# Antibody substitutions against an Alteromonas DUF4265 protein

This site on the DUF4265 domain-containing protein from Alteromonas poses a mixed chemical problem. Basic and acidic side chains lie among hydrophobic groups and exposed backbone, much of it in loops, so a binder must reconcile charge, shape and hydrogen bonding. All structures and binding outcomes here are predicted by computation, and none is measured.

Target sequence, possibly a single domain: MDLYIGKGIDSLLFGITENEAQKLLGSPDKSYFTDSGCKRIQYNELEIELSFEPDSDNRLGWLEVHNKEAKLFGSSLIGLSEKTAVELLSSMLNSKPKYDDFGGFTSINYEDEWLELQVQFGIVKCINFGVLFRENGAPSWPRT

Starting antibody Fv: VH: EVQLQESGAELMKPGASVKISCKATGYTSKNNYTEWIKQRPGHSLEWIGEILITLGIAYYNEKVKGKVTFTADASSNTAYMQLSSLTSEDSAVYYCARYDDDDYYWGQGTTLTVSS VL: DIELTQSPATLSVTPGDSVSLSCRASQSILNYLHWYQQKSHESPRLLIKYASESVSGIPSRFSGSGSGTDFTLSINSVETEDFGVYFCQQSSQLPATFGGGTKLDIK

This is the structural model for those sequences.
């Protein structure tokens, strides 16, 4: 399972519809709506959650990854210490993260990359990331 | 109107290095990957890799690791591909391309000839 | 890597003929298959996206079909401007890969 900044997970690409995602992955184990109206679907075996964005024609715009086998830049970050994960990303990214403490977890945000690490008890627990945007605020959908 | 403008043809000696440029003009997002594609005479098109010019994030075909380096200048909307340790197998046309807003834009191609 | 096999390698036709070009994938790529035309000394040009979706500015005589592993590009009533090489390309997974091409020649 390889994560690609601004693109998605393997063949699961930002910009696909929920119907297209279900053709790739099958029926989800759970679905719900967030307070902002995003439709979320969960795949328990893959340990991922997909978010379909109403402001982007209900296309896949955000991914939450809990699977420790997931690789970003060829490395498995989930299960690493916060320090080790941030040091690794600092060798691959030019930007510095912003830290926010929410009591139950720490959010480490790379805002330009649309990348977030969530840390509990000093350990990376999930990787969240989304589509990149044009200067006018419209998504830069990946595709060939 | 989006256009991708590549640098001109190159004639190089074996063992040298070359840097090919691709400048994007018109209404196009710097947050869409700029791709590089190789076409040797008598061979299929080969995807070399891609770069986000704003962030410098690059992905390479495993087959070209150690041969190719991508760089970019975001202020000029320009991507660069450097090929090192040139051999006759590097003689090809090199295209840049960018998918943006349901269209797929291609550069005119850069012909690289490595003398034997 | 996903291998794409195009057939035939060369197809000789008279203008006005209708033709079908085949592309076969080594594993399922759903509908993530795109068709390109390349004329001599030119960059490739996108004809069909996602197996069957039309592209703005492309003549309606070009159409695509298929899903999974077997794909077809159809050209109804070939015109002299259509001669060149046709490539399929998958975007299902990195690295992106291309078929070997089908050359459409005038008979």
């Amino acid at each position: 399972m390889d994560l690609y900044i601004g693109k998605g997970i393997d063949s699961l690409l930002f910009g696909i519809t929920e119907n297209e995602a279900q053709k790739l992955l099958g029926s989800p184990d759970k679905s719900y709506f967030t307070d902002s109206g995003c439709k979320r679907i969960q795949y328990n075996e893959l340990e991922i959650e997909l978010s379909f964005e109403p402001d982007s024609d209900n296309r896949l715009g955000w991914l939450e990854v809990h699977n420790k086998e997931a690789k970003l830049f060829g490395s498995s970050l989930i299960g690493l210490s916060e320090k080790t994960a941030v040091e690794l990303l600092s060798s691959m990214l030019n930007s510095k993260p912003k830290y926010d403490d929410f009591g139950g977890f720490t959010s480490i945000n790379y805002e330009d990359e649309w990348l977030e690490l969530q840390v509990q008890f000093g350990i990376v627990k999930c990787i969240n990331f989304g589509v990149l945007f044009r200067e006018n605020g419209a998504p830069s959908w990946p595709r060939t | 109107e989006v256009q991708l403008q590549e640098s001109g043809a190159e004639l190089m000696k074996p063992g040298a290095s070359v840097k090919i440029s691709c400048k994007a003009t018109g209404y196009t997002s710097k947050n869409n990957y700029t791709e590089w594609i190789k076409q040797r005479p008598g061979h299929s098109l080969e995807w070399i890799g891609e770069i986000l010019i704003t962030l410098g994030i690059a992905y390479y075909n495993e087959k070209v690791k150690g041969k190719v380096t991508f760089t970019a200048d975001a202020s000029s909307n320009t991507a660069y591909m450097q090929l090192s340790s040139l051999t006759s197998e590097d003689s090809a046309v090199y295209y840049c391309a960018r998918y943006d807003d349901d269209d797929y834009y291609w550069g005119q191609g850069t012909t690289l000839t490595v003398s034997s | 890597d996903i291998e794409l096999t195009q057939s035939p390698a060369t197809l000789s036709v008279t203008p006005g003929d209708s033709v079908s070009l085949s592309c076969r994938a080594s594993q399922s790529i759903l509908n993530y298959l795109h068709w390109y035309q390349q004329k001599s000394h030119e960059s490739p040009r996108l004809l069909i996206k996602y197996a069957s979706e039309s592209v703005s500015g492309i003549p309606s005589r070009f159409s695509g079909s298929g899903s999974g592993t077997d794909f077809t590009l159809s050209i109804n009533s070939v015109e002299t401007e259509d001669f060149g090489v046709y490539f399929c390309q998958q975007s299902s997974q990195l690295p992106a890969t291309f078929g070997g091409g089908t050359k459409l020649d005038i008979k």

HC and LC mark the antibody's heavy and light chains, each numbered sequentially; residues with neither label belong to the target. Every design is made from and compared with the incumbent, the best design so far, which changes only when beaten.

## Design 1

HC Tyr27→Trp with LC Ser91→Asn comes out far behind in the prediction. In the incumbent, HC Tyr27 in CDR-H1 lies against Arg134 and hydrogen-bonds to Asn136, while LC Ser91 in CDR-L3 only grazes Leu13 and Thr144. Both replacements are larger, and tryptophan lacks the phenolic hydroxyl. No reliable complex emerges, and the two effects cannot be separated.

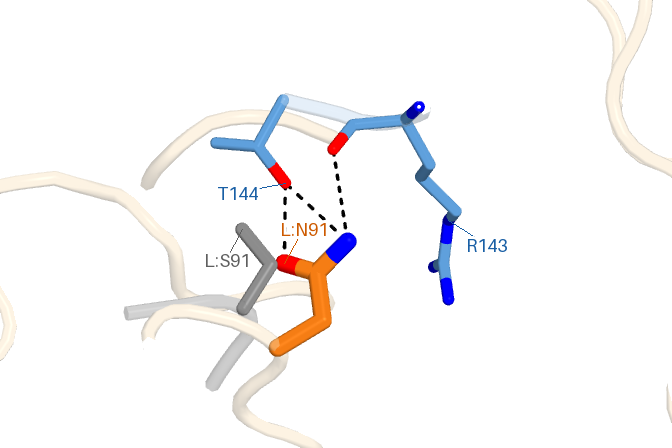
LC Ser91→Asn near Arg143 and Thr144, with the old side chain gray, the new one orange and target residues blue. Here and below, any dashes link polar atoms that lie close in one sampled model; the description keeps to bonds found in a majority of the models.

## Design 2

HC Ser29→Phe is predicted to bind much worse. This CDR-H1 serine contacts Arg134 and hydrogen-bonds to Ser140. Phenylalanine trades a small hydroxyl for a nonpolar ring, but the variant's placement is too uncertain for contacts to explain the result.

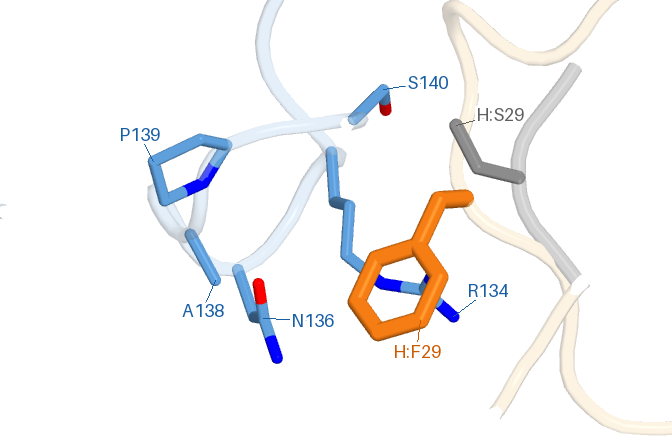
HC Ser29→Phe laid onto the earlier pose, near Arg134, Asn136 and Ser140.

## Design 3

Combining HC Asn31→Lys and LC Ser91→Ala puts the design far behind in the prediction, with no dependable binding geometry. HC Asn31 in CDR-H1 rests on Leu132 and hydrogen-bonds to the Phe133 backbone. A long, charged lysine may be a poor substitute for that compact amide, although the hydroxyl removed from LC Ser91 could also matter.

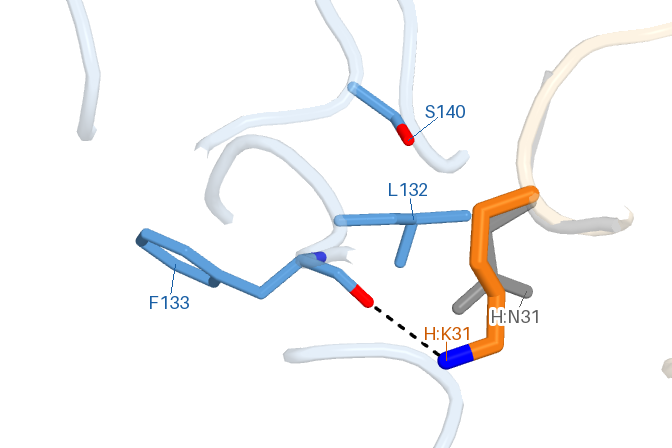
HC Asn31→Lys beside Leu132, Phe133 and Ser140.

## Design 4

With HC Tyr27→His and HC Ser29→Leu, predicted binding is much worse. The original residues both contact Arg134, and hydrogen-bond to Asn136 and Ser140 respectively. Histidine has a shorter reach than tyrosine, and leucine has no polar group. The model cannot place the variant with confidence, so the cause remains open.

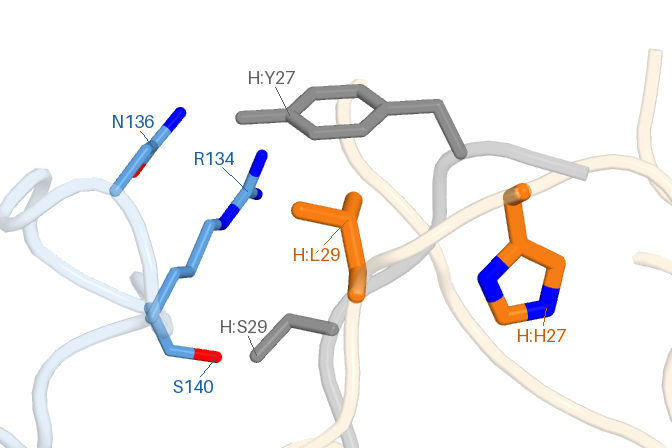
HC Tyr27→His and HC Ser29→Leu near Arg134, Asn136 and Ser140.

## Design 5

HC Asp100→Arg falls far behind in the prediction. The CDR-H3 aspartate forms a salt bridge with Arg134, and the substitution replaces that attraction with a like charge. Repulsion is a plausible explanation, though there is no trustworthy structure to confirm it.

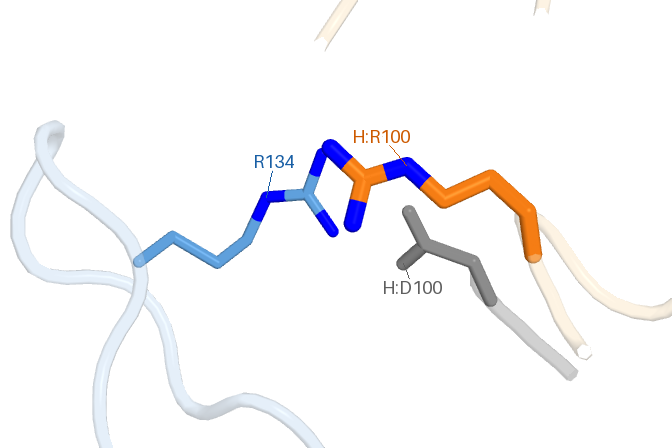
HC Asp100→Arg laid onto the earlier pose, beside Arg134.

## Design 6

The pair HC Leu55→Trp and LC Leu94→Val is predicted to bind far worse. HC Leu55 in CDR-H2 sits against Asp112 and Glu113, and LC Leu94 in CDR-L3 against Tyr4. Tryptophan could crowd the first contact, or the shorter valine could loosen the second. The modelled complex is too uncertain to distinguish these possibilities.

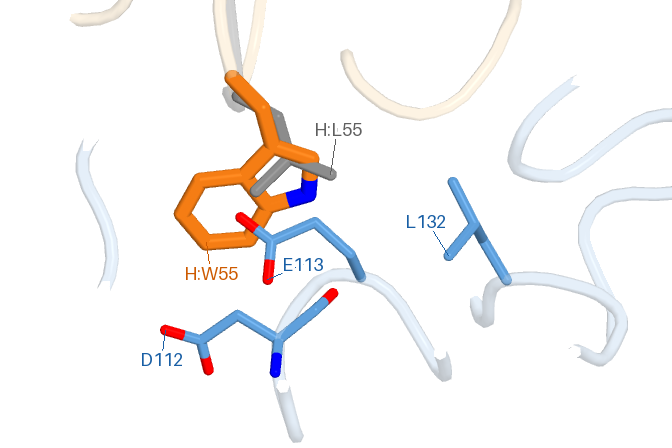
HC Leu55→Trp near Asp112, Glu113 and Leu132.

## Design 7

HC Tyr99→Asp comes out ahead in the prediction and becomes the incumbent. The CDR-H3 tyrosine spans Pro142, Arg143 and Thr144, whereas aspartate contacts only Arg143. A small acid probably suits this basic neighborhood, although it forms no salt bridge itself in the model.

The surrounding interface also shifts. HC Asp101 gains a salt bridge with Arg134, HC Glu35 a hydrogen bond to Thr144, and HC Lys30 a contact with Glu135. HC Tyr27 lets go of Arg134 and Asn136, and HC Asn32 no longer rests against Ser140. Some of the benefit may therefore be indirect.

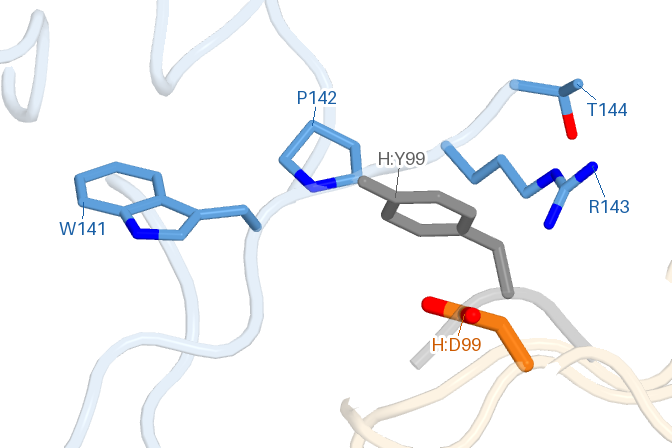
HC Tyr99→Asp alongside Trp141, Pro142, Arg143 and Thr144.

## Design 8

HC Tyr33→Ile together with HC Tyr59→Ala is predicted to bind much worse, and no credible pose results. Both tyrosines hydrogen-bond to the Ile5 backbone; HC Tyr33 in CDR-H1 also lies against Lys7, and HC Tyr59 in CDR-H2 against Tyr4. Removing both rings and both hydroxyls probably leaves too little grip on this stretch, but the individual costs are unknown.

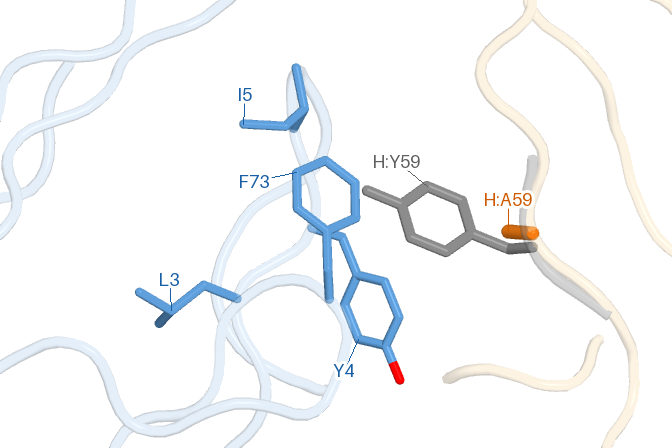
HC Tyr59→Ala laid onto the earlier pose, near Tyr4, Ile5 and Phe73.

## Design 9

The reversion HC Asp99→Tyr, joined by LC Leu30→Tyr, lands far behind in the prediction. HC Tyr99 contacts Pro142 and Arg143, and HC Tyr27 returns to Arg134, but the three interactions gained in design 7 disappear. In CDR-L1, LC Leu30 meets the helical residues Glu20, Lys23 and Leu24, whereas tyrosine retains only Leu24. LC Tyr32 gains packing and a backbone hydrogen bond at Ser11, apparently without compensating. Design 7 suggests that the reversion contributes to the loss; the LC substitution's share is unresolved.

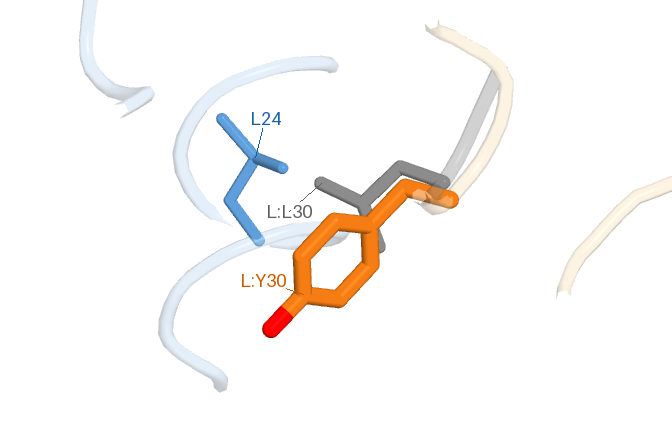
LC Leu30→Tyr beside Leu24, with the old binder laid onto the new pose.

## Design 10

HC Tyr59→Phe is predicted to bind worse. The ring stays against Tyr4 and adds Phe73, but the hydrogen bond to the Ile5 backbone goes with the hydroxyl. Elsewhere, HC Lys30 gains a salt bridge with Glu135 and LC His34 a hydrogen bond to Arg143, while LC Ala96 leaves Thr144. A net loss despite these gains suggests that the hydroxyl matters.

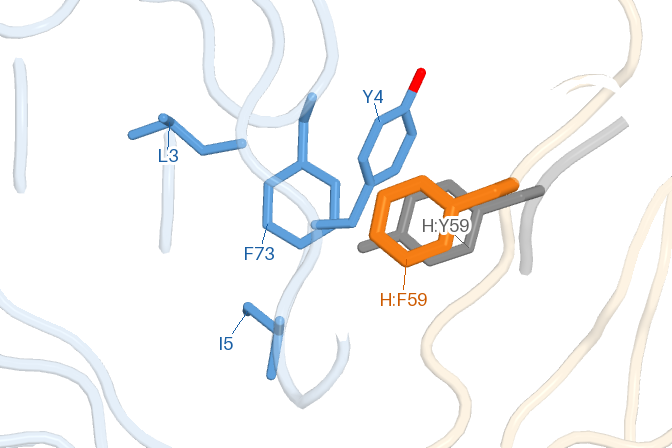
HC Tyr59→Phe near Tyr4, Ile5 and Phe73.

## Design 11

After HC Glu50→Tyr, the design comes out far behind in the prediction and its docking is uncertain. The CDR-H2 glutamate forms a salt bridge with Lys7 and a hydrogen bond to Thr144. A bulky, neutral tyrosine cannot supply the countercharge, which is a likely reason for the decline.

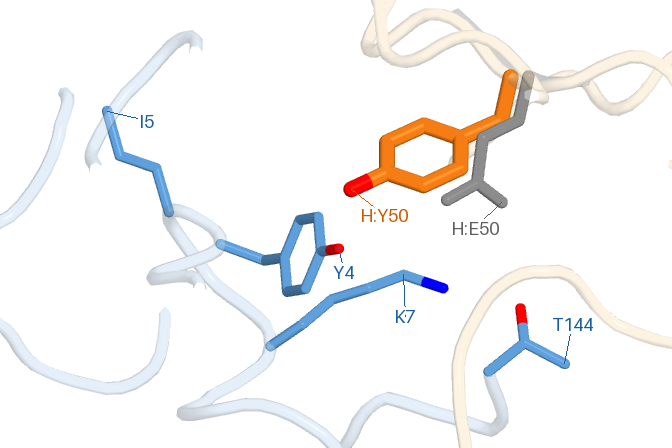
HC Glu50→Tyr among Tyr4, Ile5, Lys7 and Thr144.

## Design 12

HC Ile57→Thr is predicted to bind worse. This CDR-H2 isoleucine fits against a hydrophobic cluster of Ile5, Phe73 and Leu93, of which the smaller, more polar threonine reaches only Phe73. HC Lys30 also loses Glu135, and LC Ala96 loses Thr144. Poorer coverage of the cluster is the simplest explanation.

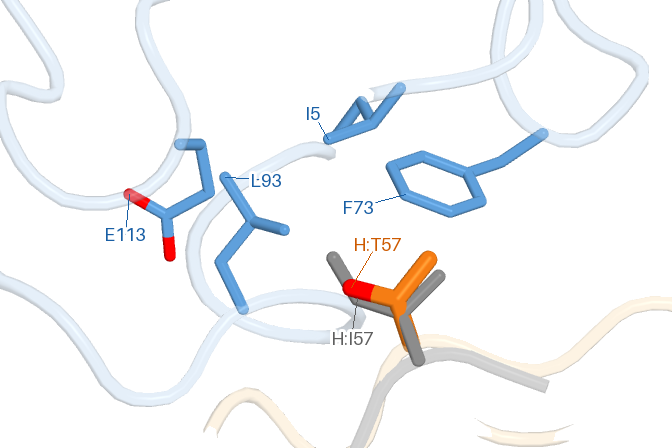
HC Ile57→Thr facing Ile5, Phe73 and Leu93.

## Design 13

The prediction puts HC Leu55→Phe with HC Tyr104→Phe far behind, without a well-defined complex. The first substitution brings a rigid ring to the leucine's contact with Asp112 and Glu113. The second strips the hydroxyl from a CDR-H3 tyrosine lying against Arg143. Together with design 6, this hints that HC position 55 disfavors aromatics, but neither design tests that alone.

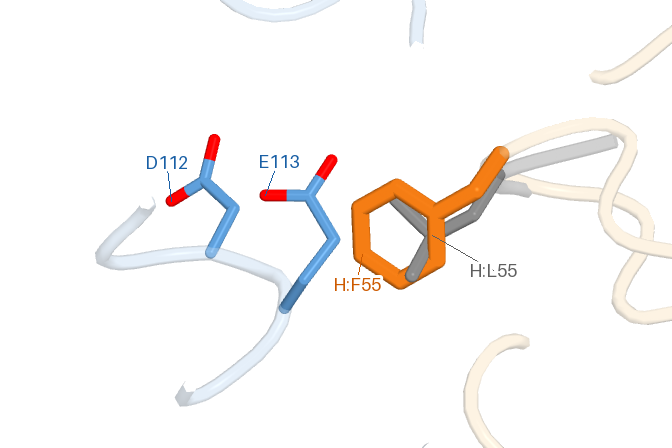
HC Leu55→Phe beside Asp112 and Glu113.

## Design 14

HC Asp99→Lys comes out behind in the prediction. Lysine gives up the aspartate's contact with Arg143 and only brushes Trp141, Pro142 and Thr144. LC Tyr50 picks up Arg143, but HC Tyr104 loses it, LC Leu30 leaves Glu20, and the hydrogen bond from HC Glu35 to Thr144 breaks. Aspartate's advantage over both lysine and tyrosine is consistent with a preference for a short, negative side chain near Arg143.

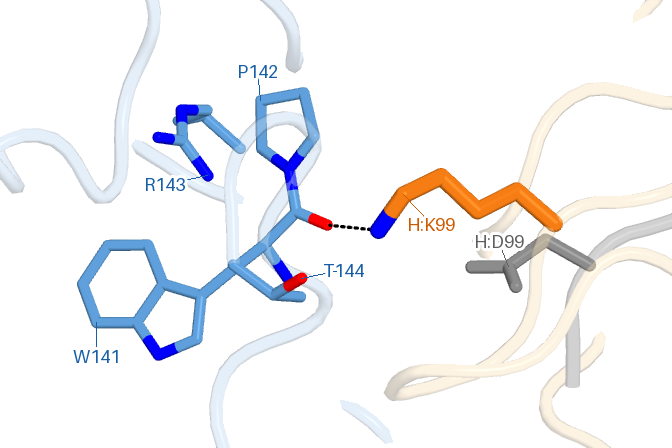
HC Asp99→Lys alongside Trp141, Pro142, Arg143 and Thr144.

## Design 15

HC Ser29→Phe with HC Tyr33→Trp is predicted to bind better and becomes the incumbent. HC Phe29 stays against Arg134 and HC Trp33 against Lys7, giving up the hydrogen bonds to Ser140 and the Ile5 backbone respectively. New backbone hydrogen bonds link HC Lys30 to Glu135 and HC Asn31 to Ser140.

Aromatic faces can suit arginine and lysine, and CDR-H1 may settle more favorably, but neither substitution can take sole credit. HC Ser29→Phe alone is strongly unfavorable in design 2, so its effect appears to depend on HC Asp99, HC Trp33 or both.

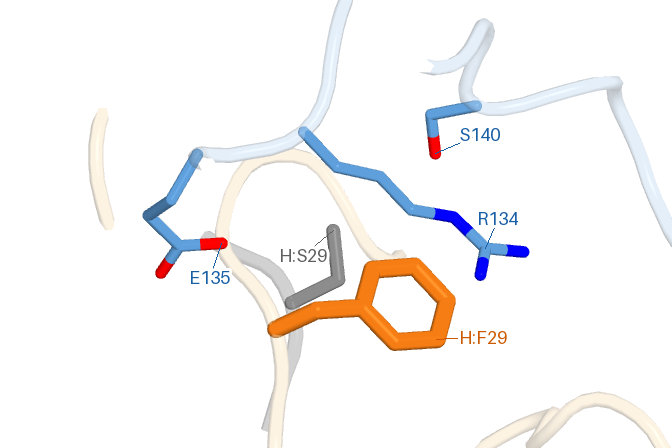
HC Ser29→Phe near Arg134, Glu135 and Ser140.

## What the target favors

Design 15 is the best overall, carrying HC Ser29→Phe, HC Tyr33→Trp and HC Tyr99→Asp. It is predicted to bind far better than the starting antibody, with a confidently modelled interface.

Final sequence: VH: EVQLQESGAELMKPGASVKISCKATGYTFKNNWTEWIKQRPGHSLEWIGEILITLGIAYYNEKVKGKVTFTADASSNTAYMQLSSLTSEDSAVYYCARDDDDDYYWGQGTTLTVSS VL: DIELTQSPATLSVTPGDSVSLSCRASQSILNYLHWYQQKSHESPRLLIKYASESVSGIPSRFSGSGSGTDFTLSINSVETEDFGVYFCQQSSQLPATFGGGTKLDIK

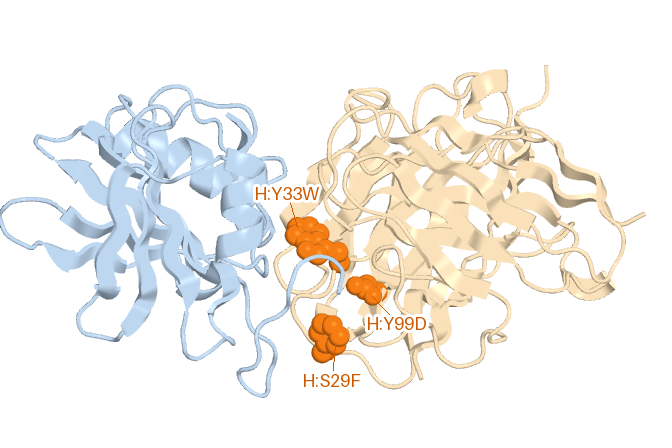
The final complex, with the target pale blue, the binder pale orange and side chains that differ from the start as orange spheres.

The predictions favor acidic side chains facing the target's basic residues: HC Glu50 at Lys7, HC Asp99 near Arg143, and HC Asp100 and Asp101 near Arg134, with the latter supplying the final salt bridge. They also favor hydrophobic HC Ile57 against Ile5, Phe73 and Leu93, and HC Tyr59 with its hydroxyl on the Ile5 backbone. Aromatic HC Phe29 and Trp33 are supported as a pair, in the presence of HC Asp99.

Evidence is weaker for the amide of HC Asn31, the ring of HC Tyr104, and the leucines at HC 55, LC 30 and LC 94, which hold contacts but are never changed alone. The predictions argue against positive charge at HC 99 or 100, tyrosine in place of the acid at HC 50, a smaller polar residue at HC 57, and removal of the hydroxyl at HC 59.